# A minibinder against a RimI-like acetylase, one side chain at a time

A tyrosine, its ring and hydroxyl both within a binder's reach, marked the site on our target, a ribosomal protein S18 acetylase RimI-like enzyme from Lewinellaceae. Facing it was a minibinder of 94 residues. Every structure and outcome here reflects a model's view of the interface, not a laboratory measurement.

Target sequence: MNVQIRQGTAADLPAVHKLVGELAAYVHATPQFTATQENYRADFADGFFHIIVAEDMATRQVIGMCLYNFVYSTWKGRMIYLEDFVLQPAYRRQGIGQRLWDVLKERGRERGCKLLKWQIVDSNTEAMKFYAAQDAVIEDNWYNGKLTL

Starting binder: GEEEAEELLALFLAIYEYFAGDDDDDDDEEYDREVAEAARAMASDPEGREEMREFLAAFEENAGDEDRAFALYAPFYWKVLIFGARYEEEQRRR

The tyrosine was target Y26. The binder's helix 4 lay across it and over target P89, A90 and Y91, while helix 2 reached it through binder E34. Each variant was made from, and compared with, the best design so far, called the parent sequence.

## The surface around target Y26

The first variant combined L81A and E89T in helix 4, and the prediction was strongly unfavorable. Binder L81 had rested against target Y26 and P89, and binder E89 against target H28, but the variant could not be placed reliably. Alanine lacks the reach to span those rings as leucine did, although the shorter side chain at 89 may have shared the blame.

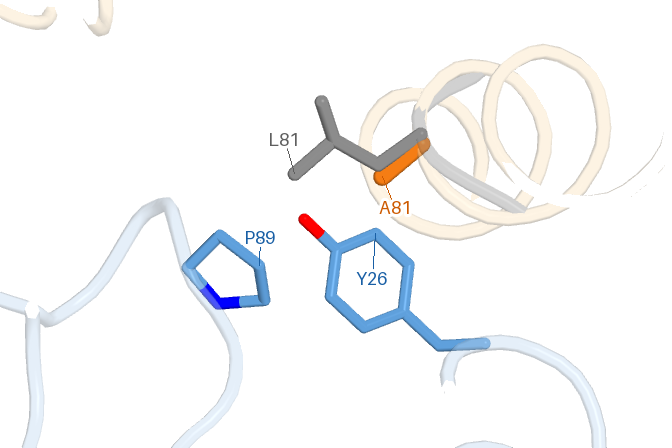
L81A, with the variant laid onto the parent's pose, showing the old side chain in gray, the new one in orange, and target Y26 and P89 in blue. These views use one predicted model apiece and draw its polar contacts as dashes; a bond that most other predictions lack is treated as absent in the text.

By the model's reckoning, the I82A variant was a far weaker binder than the parent sequence. This helix 4 isoleucine had covered target E22, A25 and Y26, all on one face of a helix. With alanine there, no dependable pose emerged, probably because a methyl group left too much of that surface uncovered.

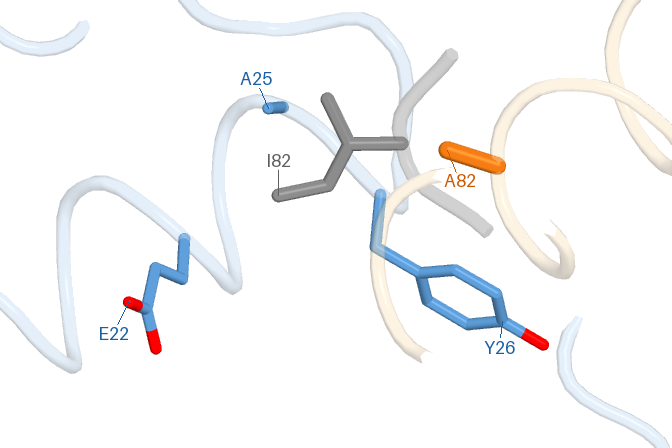
I82A beside target E22, A25 and Y26.

What Y77N and L81V did together was sharply reduce predicted binding. In the middle of helix 4, Y77 had lain on target P89 and A90, and L81 on target P89 and Y26. The model lost confidence in the complex. Shortening both may have left the proline poorly covered, but their effects could not be separated.

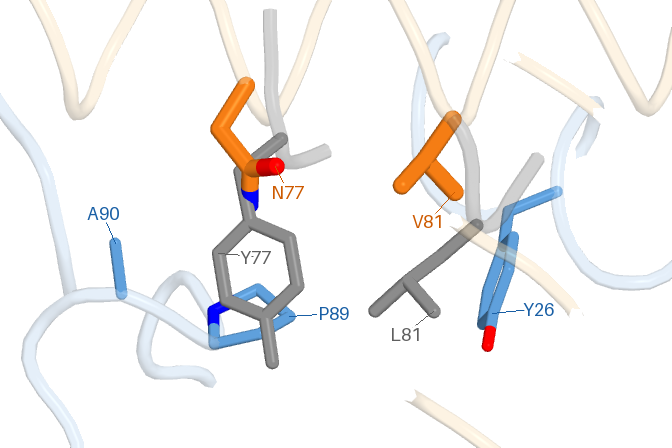
Y77N and L81V with target Y26, P89 and A90.

E34K, in helix 2, was predicted to be highly detrimental to binding. The glutamate had formed a hydrogen bond with target Y26, and the lysine variant had no well-defined pose. A carboxylate readily accepts a hydrogen bond from a tyrosine hydroxyl, whereas a charged lysine cannot, which plausibly explained the loss.

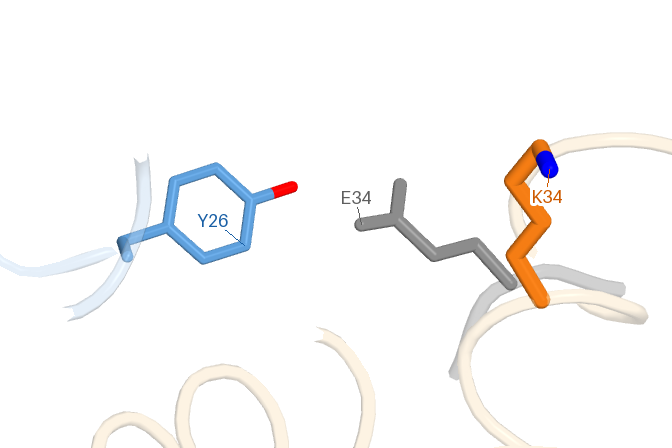
E34K opposite target Y26.

The L81M variant's modelled binding underperformed the parent sequence. Leucine's contacts with target Y26 and P89 gave way to an uncertain placement of the whole binder. Methionine is also hydrophobic, but unbranched and more flexible, so shape seemed to matter here as well as greasiness.

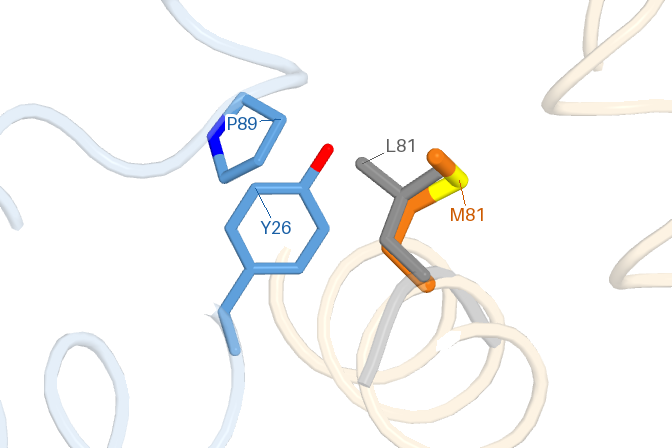
L81M alongside target Y26 and P89.

## The start of helix 4

For D26N with F70I, the computed verdict was heavily unfavorable. Binder D26, in helix 2, had made no consistent contact, while F70, early in helix 4, had nestled against target M1, A90 and Y91. The variant found no convincing position. I suspected the exchange of a broad, flat ring for a branched chain, though D26N was never tested alone.

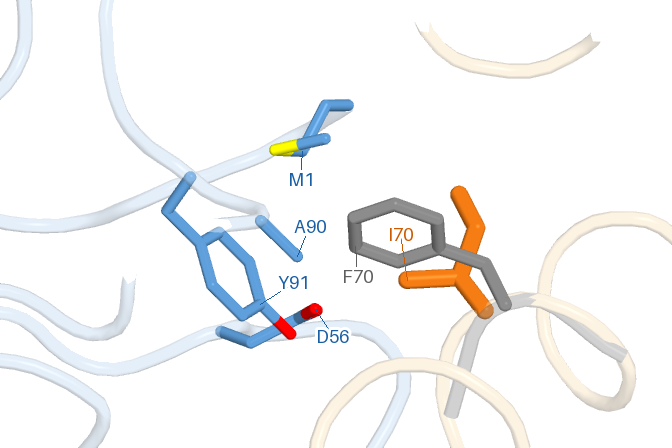
F70I, with the variant overlaid on the parent's pose, near target M1, D56, A90 and Y91.

The model reckoned the D67L variant a weaker binder than the parent sequence. At the start of helix 4, D67 had sat against target A58, and with leucine the pose became doubtful. Leucine would seem a natural neighbor for alanine, so that contact did not explain the result. The starting design remained the parent sequence.

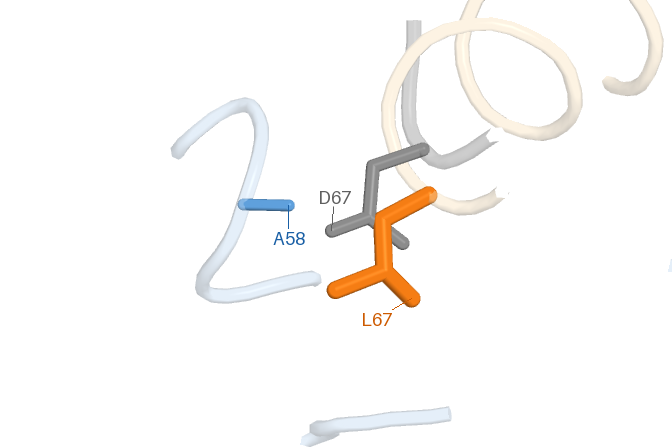
D67L next to target A58.

## Helix 2 and the two ends of helix 4

What Y31L and R86Q did, basically, was boost predicted binding, and both were carried forward. In helix 2, Y31 had only grazed target P89 and E126, and L31 made no lasting contact. Late in helix 4, R86 had brushed target H28, whereas Q86 formed a hydrogen bond to the backbone of target A25. An amide suits the exposed carbonyls near the end of a helix, making this bond an attractive explanation, but neither replacement was tried alone.

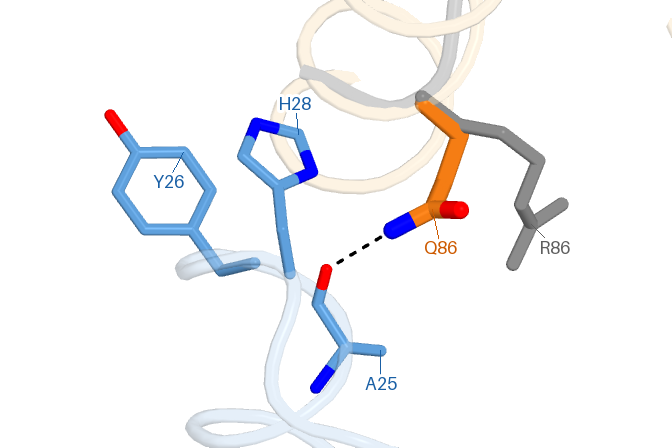
R86Q with target A25, Y26 and H28.

Relative to this new parent sequence, E34D was predicted to be detrimental to binding. Binder E34 had hydrogen-bonded to target Y26, but D34 kept no regular contact, and the bond from binder Q86 to target A25 also disappeared. Aspartate has the same charge on a chain one carbon shorter, so the position apparently needed reach too.

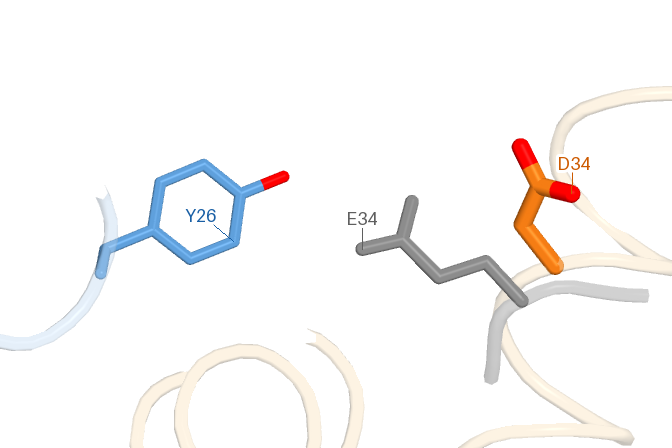
E34D near target Y26.

The L31E variant's computed binding roughly paralleled the parent sequence. Where leucine had had no steady partner, this helix 2 glutamate formed a salt bridge with target R93. Exposed ion pairs often barely repay the cost of displacing water, which may be why this one brought no clear gain. Leucine stayed.

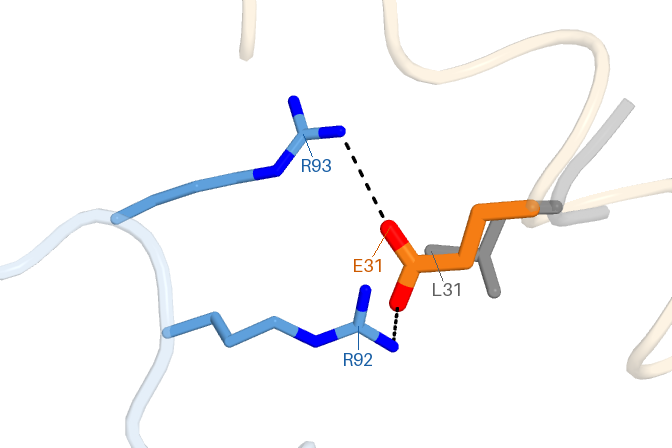
L31E with target R92 and R93.

For F70Y, the prediction was strongly unfavorable. The phenylalanine had fitted against target M1, A90 and Y91, and adding just a hydroxyl left the model unsure where the binder belonged. That niche probably offered the oxygen either too little room or no polar partner.

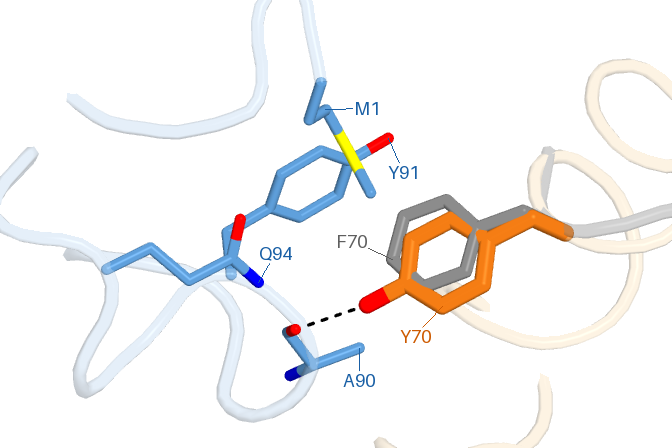
F70Y among target M1, A90, Y91 and Q94.

By the model's estimate, the Q86E variant bound more weakly than the parent sequence. The glutamine's hydrogen bond to the backbone of target A25 gave way to glancing contact with target A25 and H28. Glutamate has nearly the same shape but, when charged, cannot donate a hydrogen bond to a carbonyl, suggesting that the amide was the useful feature.

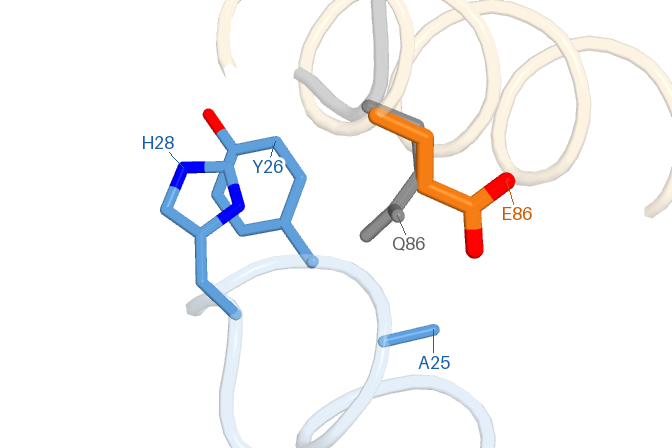
Q86E beside target A25, Y26 and H28.

What F70S did was greatly reduce expected binding. Serine removed the ring that had met target M1, A90 and Y91, and no trustworthy pose remained. Taken with the isoleucine and tyrosine variants, this pointed to a need for a large, flat side chain with a nonpolar tip.

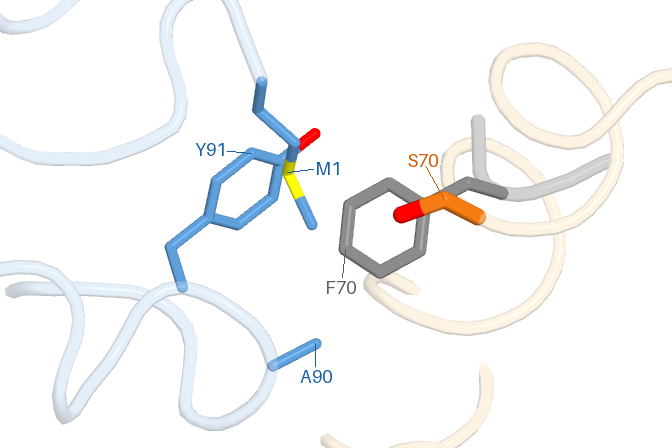
F70S facing target M1, A90 and Y91.

## The middle and later turns of helix 4

Y77Q was predicted to be beneficial for binding, and it joined the parent sequence. The tyrosine had leaned on target P89 and A90; glutamine still touched A90 and added a hydrogen bond to its backbone. Elsewhere, binder D27 gained a salt bridge with target R93, and binder Y73 lost contact with target A90. A well-placed amide seemed worth more here than a ring. The earlier asparagine may have been too short, though it had come with L81V.

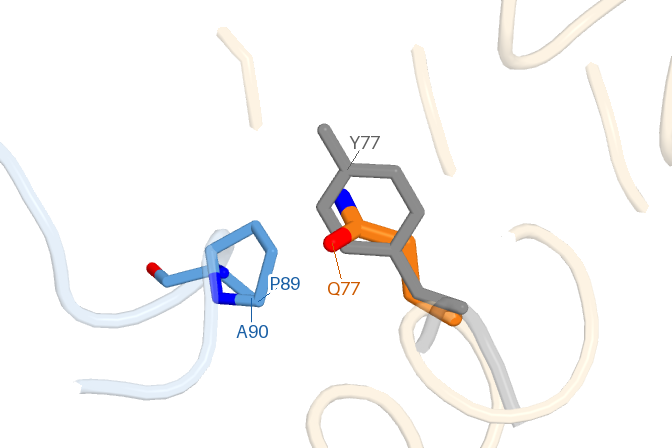
Y77Q against target P89 and A90.

The A85Y variant's modelled binding fell far below that of the parent sequence. Binder A85 had sat directly against target Y26, and the variant could not be positioned with any assurance. Presumably the helix approached too closely there to admit another ring.

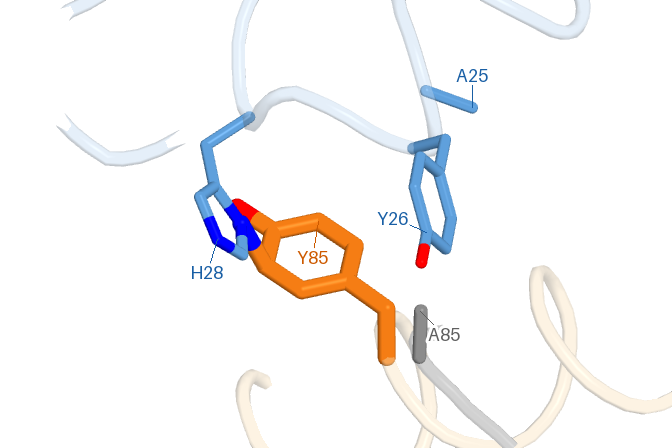
A85Y near target A25, Y26 and H28.

For P75D, the computed verdict was favorable, and the replacement was kept. Proline and aspartate alike only skimmed target Q61 and Q88, so the contacts did not explain it. Proline lacks the backbone NH that a helix normally uses, and removing it may have let helix 4 settle more comfortably.

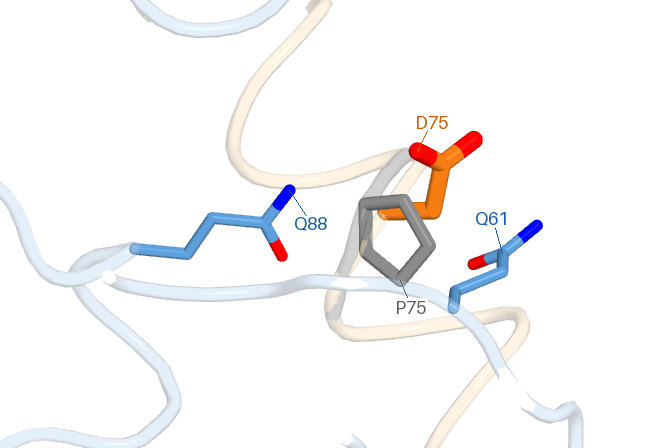
P75D with target Q61 and Q88.

The model rated the variant carrying L81F and E89N a weaker binder than the parent sequence. Like their predecessors, binder F81 met target Y26 and P89, and binder N89 met target H28. However, binder D28 now came close to target E126, putting negative charges together. The bulkier ring might have shifted the binder, but neither replacement could be singled out.

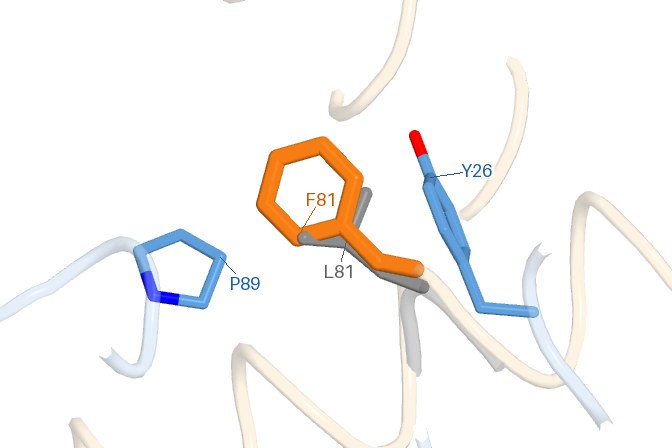
L81F beside target Y26 and P89.

What A85Y did when tried again, now with D75 present, was cut predicted binding severely. This time there was a pose to inspect. Alanine's contact with target Y26 was gone, and Y85 instead lay against target H28 and hydrogen-bonded to it, while binder Q86 lost its bond to target A25. The new interactions apparently could not make up for the close fit that alanine had allowed.

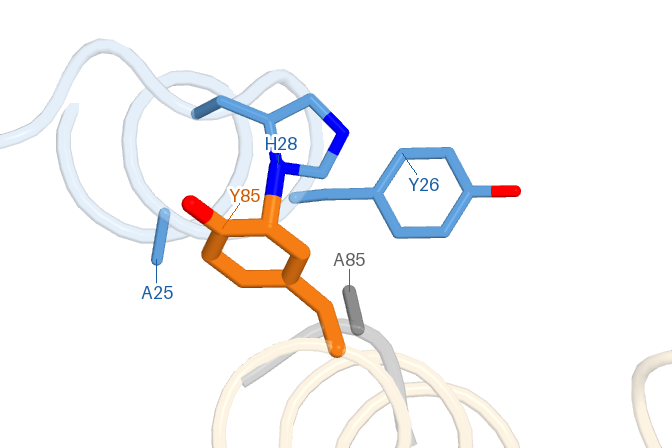
The repeated A85Y replacement with target A25, Y26 and H28.

## The interface as a whole

The best design carried Y31L, P75D, Y77Q and R86Q. It was predicted to bind far better than the starting design, and its interface was modelled with confidence.

Final binder: GEEEAEELLALFLAIYEYFAGDDDDDDDEELDREVAEAARAMASDPEGREEMREFLAAFEENAGDEDRAFALYADFQWKVLIFGAQYEEEQRRR

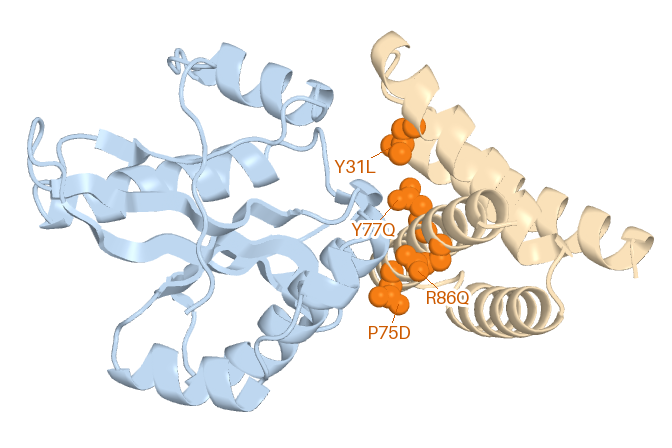
The whole final complex, with the target in pale blue, the binder in pale orange, and side chains that differ from the start as orange spheres.

The predictions favored a closely fitted nonpolar face on binder helix 4: phenylalanine at 70 against target M1, A90 and Y91, leucine at 81 across target Y26 and P89, isoleucine at 82 on target E22, and a small alanine at 85 over target Y26. Binder W78 hydrogen-bonded to target E22 and also contacted target Y26, Q88 and P89. It looked central but was never replaced.

Around that face, they favored polar groups with suitable reach and chemistry: glutamate at binder position 34 for target Y26, and glutamines at 77 and 86 for the backbones of target A90 and A25, respectively. Aspartate was preferred to leucine at binder position 67 and to proline at 75. In the final model, binder D25 and D28 paired with target R93, and binder D27 with target K129, although a salt bridge from position 31 had earned nothing evident.

The changes to avoid, on these predictions, were shrinking or reshaping the binder's large nonpolar residues, adding a hydroxyl at 70, crowding 85 with a ring, shortening the acid at 34 or reversing its charge, and turning the amide at 86 into a carboxylate.